Designing a minibinder against a bacterial GyrI-like domain

This site on a bacterial GyrI-like small molecule binding domain-containing protein posed a mixed chemical problem. Tyrosines and a methionine offered surfaces to bury, but they lay among lysines and other polar groups that are costly to shield from water without a partner. All structures and outcomes here came from computation, and no affinity was measured.

Target sequence: MSKLDYKKDFKELYLPKTTPSIVDVPAMTFAIIDGQGDPNGEDFALATEALYSFSYKVKMSYKSKDVPEGYYDYTVFPLEGVWDLVDKSKPITDKSNFAYSIMIRQPDFLTEELFKRFVNEAKNKKTNAYLDKIRYATITEGLCCQILHIGSYDDEPASFEKMEQFCRDNGYERICLKHREIYLSDPRKTEADKLKTVLRFNVRKIH

Starting binder, 80 residues: PFFKYDDEDEEDTLLLLKFVYIAYEVFDDEDDIIEMLVEILDDEFGVKPTIDTVRRIFDKAKDEKELQELVAEFIKRYNQ

Backbone model:
Amino acid sequence: MSKLDYKKDFKELYLPKTTPSIVDVPAMTFAIIDGQGDPNGEDFALATEALYSFSYKVKMSYKSKDVPEGYYDYTVFPLEGVWDLVDKSKPITDKSNFAYSIMIRQPDFLTEELFKRFVNEAKNKKTNAYLDKIRYATITEGLCCQILHIGSYDDEPASFEKMEQFCRDNGYERICLKHREIYLSDPRKTEADKLKTVLRFNVRKIH
Amino acid sequence: PFFKYDDEDEEDTLLLLKFVYIAYEVFDDEDDIIEMLVEILDDEFGVKPTIDTVRRIFDKAKDEKELQELVAEFIKRYNQ
Repeated sequence: MSKLDYKKDFKELYLPKTTPSIVDVPAMTFAIIDGQGDPNGEDFALATEALYSFSYKVKMSYKSKDVPEGYYDYTVFPLEGVWDLVDKSKPITDKSNFAYSIMIRQPDFLTEELFKRFVNEAKNKKTNAYLDKIRYATITEGLCCQILHIGSYDDEPASFEKMEQFCRDNGYERICLKHREIYLSDPRKTEADKLKTVLRFNVRKIH
Repeated sequence: PFFKYDDEDEEDTLLLLKFVYIAYEVFDDEDDIIEMLVEILDDEFGVKPTIDTVRRIFDKAKDEKELQELVAEFIKRYNQ
């Protein structure tokens, strides 16, 4: 079996078209850090770093004395963020009022028992305090509208308008304000107008 | 074959140093660190450097200052 690569093996979820579509997102296991405040701050950067450190420890676990049962080689999944507001009465432009869960999807062989083992091993080496804040969860998003957004994060409202119009035209309604972003580009290495981000929110059929 | 890097971009340098620091967060053993760096470069940038290439660069930089300089050279060679 060749290496599992989300860009080849899960294209429907990670490489959708730039036009809106409906997808039924299956159960996935994640390493997650919850936080709040401005994503340009140090806390977000440290949390992101902790998620990558953990995820590469899982990826490299074939080198451990106790190789995980069912281990397979894979490309580390992209960073994702679920975004909401701490105080819904405040302006959406107030970045200090953002609530977020940032996460990286994990391979199927990562059981909760293995997760606990790897977190403990990472803490013993401890250079990032956010390693203690990682939690393991299985999330089933279910029915969603999604789009590939190409452009700056500031241009996302135009893509959300396309998604909402698509939902109205096709008999779907958005369930809540929360949305998911899947980051396919590193903003520090990619021009803003070339960034690629999957935007996704939950929907239900109108009955 | 190293990933594309603009050594005039301080953020690119800091990002690459994070990969080195991430590897040190996971492993103490030098051979394991070098293999992990190869996997990170492959996963994140689609480059498959040889273990020998990464080892040579890593061996020249055993402290933080030398790692910074070698990481910058490593990136520069990849972008050519």

The binder met the site mainly through its first two helices. Each round mutated the best design so far and was judged against it.

Round 1. After F27Q, I40A and E44K, the predicted interface was far less stable, and the mutations were dropped. No reliable pose emerged. Binder Phe27 had rested against target Met60 and Lys63, while binder Ile40 and Glu44 had engaged target Tyr56. Losing hydrophobic surface and bringing positive charge toward a lysine-rich face could both have hurt.

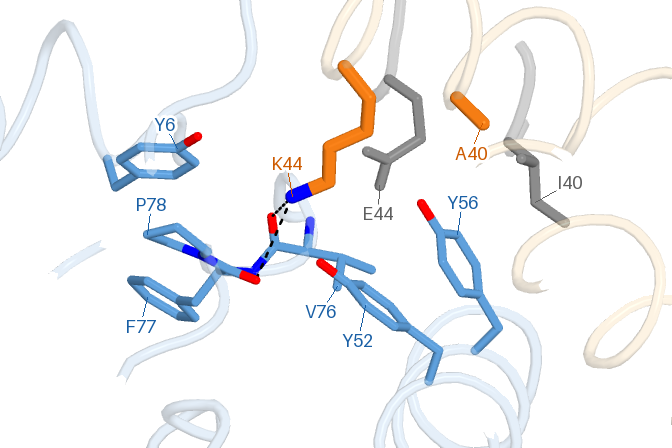
E44K and I40A near target Tyr52, Tyr56 and Val76, with old side chains gray, new ones orange and target residues blue. Only one of the repeated predictions is pictured each time, with dashes for its possible hydrogen bonds; the text counts only contacts that most of the models share.

Round 2. The M36V and E44Q variant showed essentially no change in predicted affinity and was not kept. In helix 2, Val36 still covered target Tyr56 and Met60. Gln44 preserved the hydrogen bond to target Tyr56 and added contact with Tyr52, suggesting that this bond needed no charge.

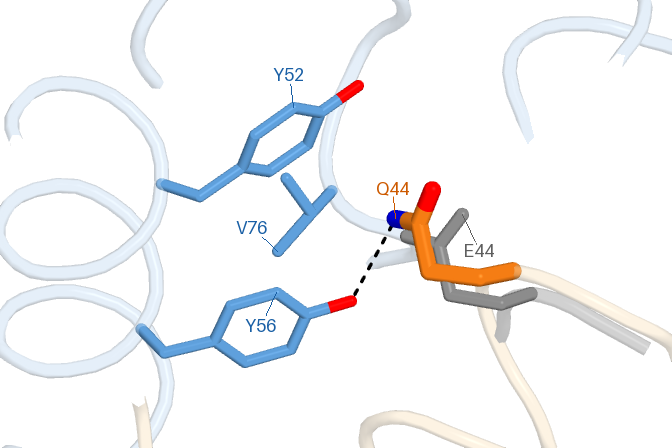
E44Q beside target Tyr52, Tyr56 and Val76.

Round 3. With V26K, E39W and D43F, modelled target engagement fell sharply, and the variant was discarded. It could not be placed with confidence. Binder Glu39 and Asp43 had formed salt bridges with target Lys3 and Lys59, which aromatic rings cannot replace, and the new lysine occupied a position facing target Lys57.

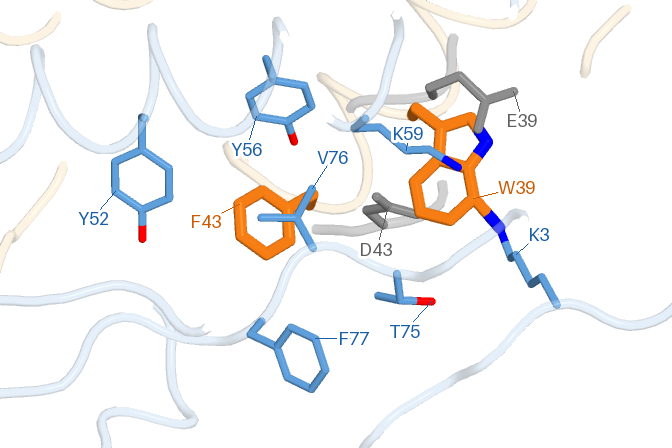
D43F and E39W near target Lys3, Tyr56, Lys59 and Thr75.

Round 4. The takeaway for K18R and Y21R was that predicted binding improved, and both were carried forward. In helix 1, Lys18 had sat near the like charge of target Arg188, whereas Arg18 formed a salt bridge with target Glu49. Binder position 21 only grazed Glu49, before and after. The pose also shifted, bringing the binder's N-terminal phenylalanines against target Phe98 and Phe44, so the salt bridge may have been only part of the gain.

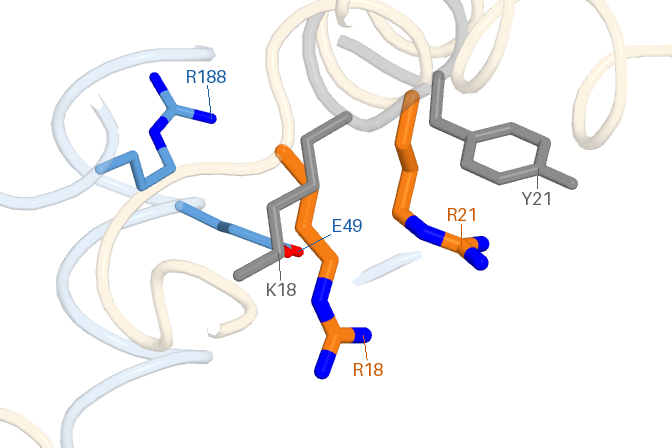
K18R and Y21R with target Glu49 and Arg188.

Round 5. When M36Q, I40F and D42S were introduced, the computed verdict was severe impairment, and none was retained. In a shifted pose, binder Gln36 kept target Met60 but lost Tyr56, which binder Phe40 scarcely reached. Ser42 gave up an already marginal contact with target Lys3. Disturbing the aliphatic cover over Tyr56 was a plausible cause.

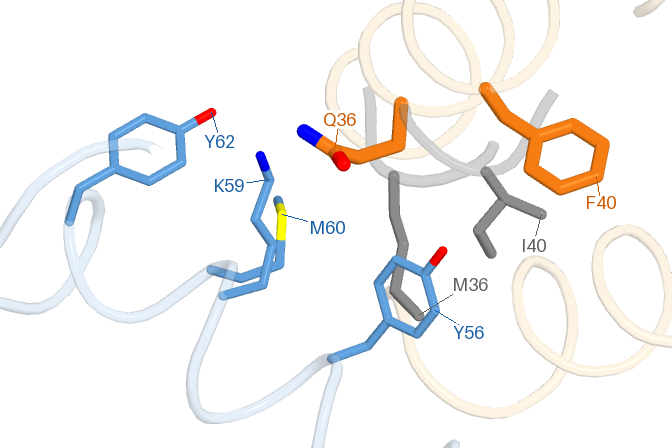
M36Q and I40F near target Tyr56, Lys59 and Met60.

Round 6. The interface after L16S, V26M and E44I was predicted to be less stable, so the best design so far stood. Binder position 16 made no lasting contact either way, and Met26 added target Ser53 to its contact with Lys57. Binder Ile44 lay against target Tyr52 and Tyr56 but could not hydrogen-bond. That loss may have mattered, as may some lost N-terminal contacts, although binder Asp43 gained a bond to Tyr56.

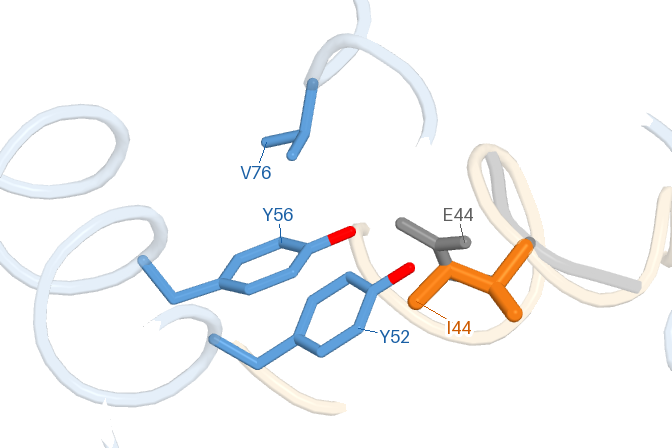
E44I beside target Tyr52, Tyr56 and Val76.

Round 7. The F3I, I22N, E25M and E35Q variant suffered a large loss in predicted affinity and was set aside. Binder Phe3 had nestled among target Pro39, Phe44, Trp83, Tyr153 and Tyr183, of which Ile3 reached only Phe44. Binder Asn22 gained a hydrogen bond to target Ser53 as Met25 lost one, and Gln35 forfeited the salt bridge to target Lys63. The damage could have been shared among these changes.

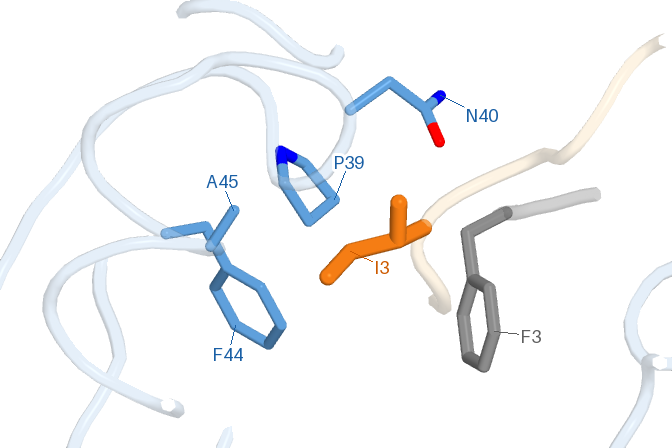
F3I near target Pro39 and Phe44, with the old binder laid onto the new pose.

Round 8. L14F, L16F and E35D improved modelled target engagement and joined the best design so far. Neither phenylalanine touched the target consistently, and binder Asp35 kept the salt bridge to target Lys63 with a shorter side chain. Binder Pro1 picked up target His179, but the contacts did not really explain the gain.

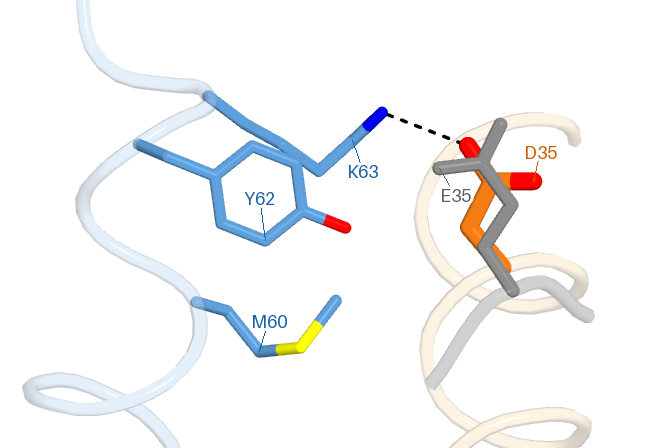
E35D with target Met60, Tyr62 and Lys63.

Round 9. For R18K, F19L and K76R, predicted binding deteriorated, and the mutations were left behind. Binder Lys18 maintained the salt bridge to target Glu49, and position 76 in helix 4 stayed clear of the interface. Leu19, however, lost the contact that the binder's phenylalanine had made with target Tyr52, making it the likeliest culprit.

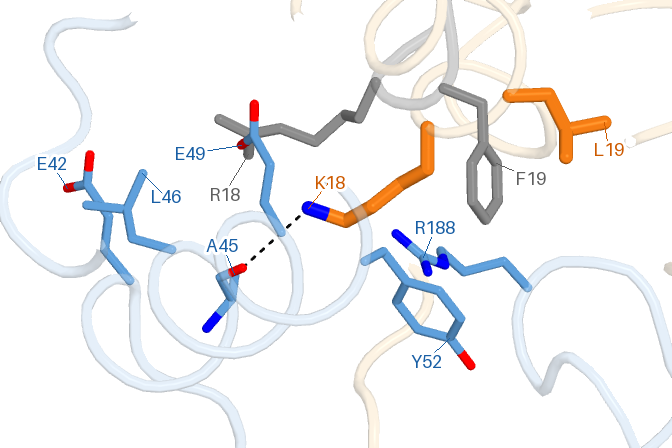
R18K and F19L near target Glu49, Tyr52 and Arg188.

Round 10. On introducing F19N and D35I, the prediction was heavy impairment, and neither was kept. Binder Asn19 also failed to hold target Tyr52, though binder Arg18 moved against that ring. Ile35 merely brushed target Met60, Tyr62 and Lys63, without the salt bridge. Together with round 9, this suggested a preference for an aromatic ring at binder position 19.

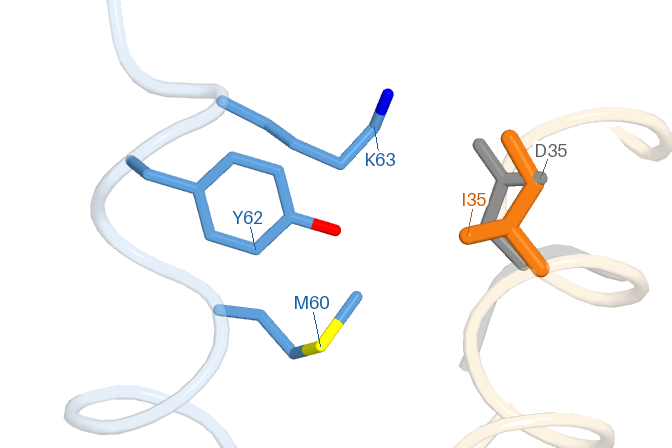
D35I with target Met60, Tyr62 and Lys63.

Round 11. F2W, Y24F and F45N left the modelled interface less stable and were not adopted. Binder Trp2 retained target Phe98 and Tyr153, spread onto their neighbours, and made backbone hydrogen bonds with target Asn40 and Lys95. Binder Phe24 kept its backbone bond to target Lys125, and Asn45 turned a glancing contact with target Lys189 into a hydrogen bond. These richer contacts did not account for the decline.

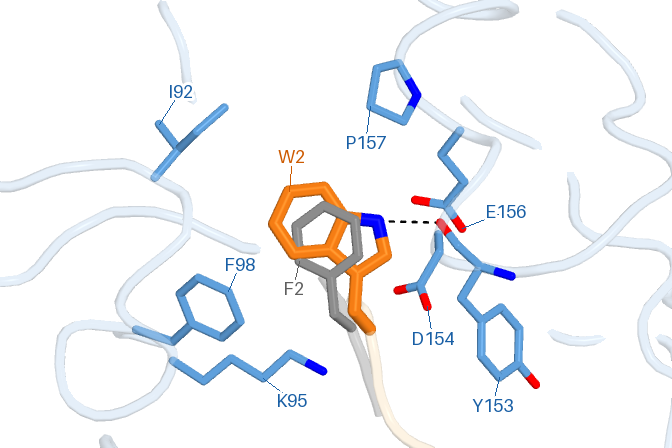
F2W among target Lys95, Phe98, Tyr153, Asp154 and Pro157.

Round 12. The V26L, I40V, E44Q and E64R variant gained predicted affinity and became the best design so far. At the end of helix 1, Val26 had touched only target Lys57, while the longer Leu26 also reached Ser53, Tyr56 and Ala122. Binder Val40 and Gln44 preserved their interactions with target Tyr56, and Arg64 made no steady contact. Fuller packing by leucine was an attractive explanation, but the pose shifted and no variant isolated it.

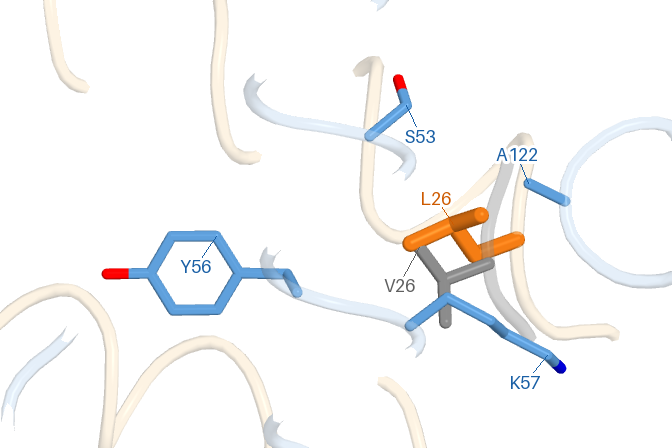
V26L among target Ser53, Tyr56, Lys57 and Ala122.

Round 13. With D7W and D28T, computed target engagement remained comparable, and the design was left as it was. In a shifted pose, the binder's loop residue Trp7 only skimmed target Thr48. Binder Thr28 leaned on target Lys125 where aspartate had formed a salt bridge, suggesting that this charge pair was dispensable.

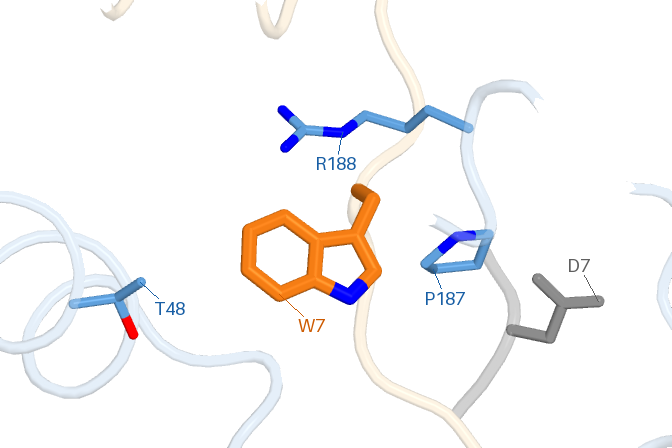
D7W near target Thr48, Pro187 and Arg188, with the old binder laid onto the new pose.

Round 14. The upshot of F3L and D7N was that predicted binding held steady, and neither was carried forward. Binder Phe3 had by then moved to target Asp186 and Pro187, whereas Leu3 settled among Pro39, Phe44, Tyr153 and Tyr183. Binder Asn7 remained out of contact, and Lys4 gained a salt bridge to target Asp154. The N-terminal loop seemed to have comparable alternative placements.

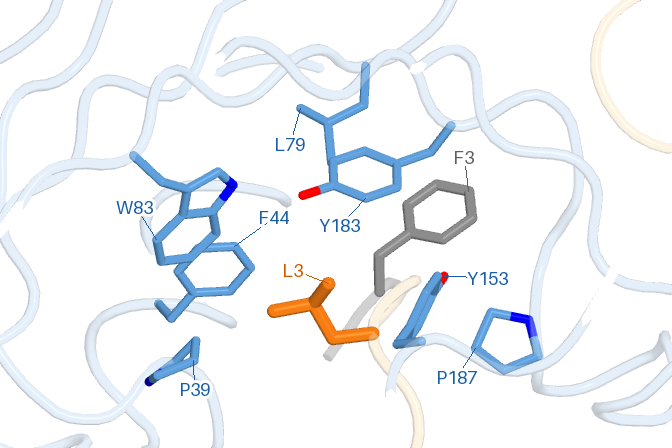
F3L among target Pro39, Phe44, Tyr153, Tyr183 and Pro187.

Round 15. Once E25R, E39D, D43M and Q44R were introduced, the verdict for predicted binding was marked impairment, and they were rejected. The pose shifted, and binder Arg25 traded a hydrogen bond with target Thr127 for a salt bridge with Glu49. Binder Asp39 kept its lysine partners but lost packing against target Lys59 and Met60. Met43 lost the salt bridges to target Lys3 and Lys59 and the hydrogen bonds to Tyr56 and the Val76 backbone, while binder Arg44 switched from target Tyr56 to Tyr52. Dismantling this polar network probably contributed.

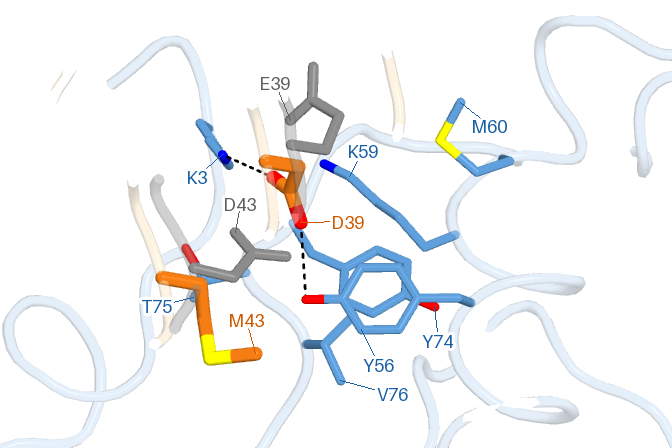
D43M and E39D near target Lys3, Tyr56, Lys59, Met60 and Val76.

The best design overall came from round 12 and carried L14F, L16F, K18R, Y21R, V26L, E35D, I40V, E44Q and E64R. Its predicted binding was far better than that of the start, with a confidently modelled interface.

Final binder: PFFKYDDEDEEDTFLFLRFVRIAYELFDDEDDIIDMLVEVLDDQFGVKPTIDTVRRIFDKAKDRKELQELVAEFIKRYNQ

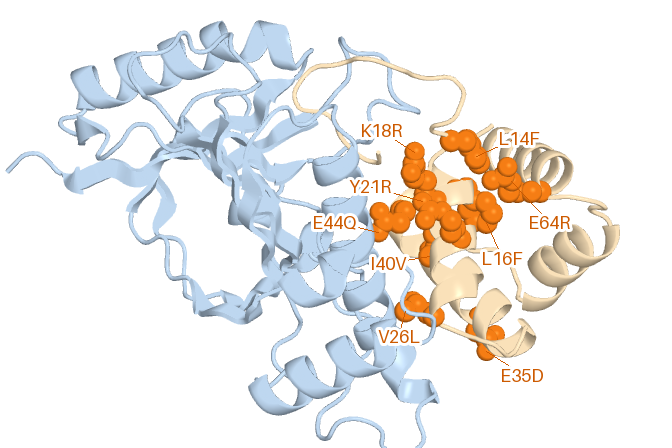
The final complex, with the target pale blue, the binder pale orange and side chains differing from the start as orange spheres.

Although mutations always came in groups, the predictions favored a hydrophobic centre edged with acids. Target Tyr52, Tyr56 and Met60 were well served by binder phenylalanines at 19 and 27 and aliphatic side chains at 26, 36 and 40, with glutamine or glutamate at 44 to hydrogen-bond with Tyr56. Binder carboxylates at 39 and 43 matched target Lys3 and Lys59, and those at 32 and 35 matched Lys63. Target Glu49 suited a nearby basic residue, finally binder Arg21, with Arg18 back near target Arg188.

The predictions argued against neutralizing binder positions 35 or 43, placing positive charge at 26 or 44, removing the ring at 19, or putting alanine or phenylalanine at 40. Extra contacts in the binder's N-terminal loop were no reliable sign of better predicted binding.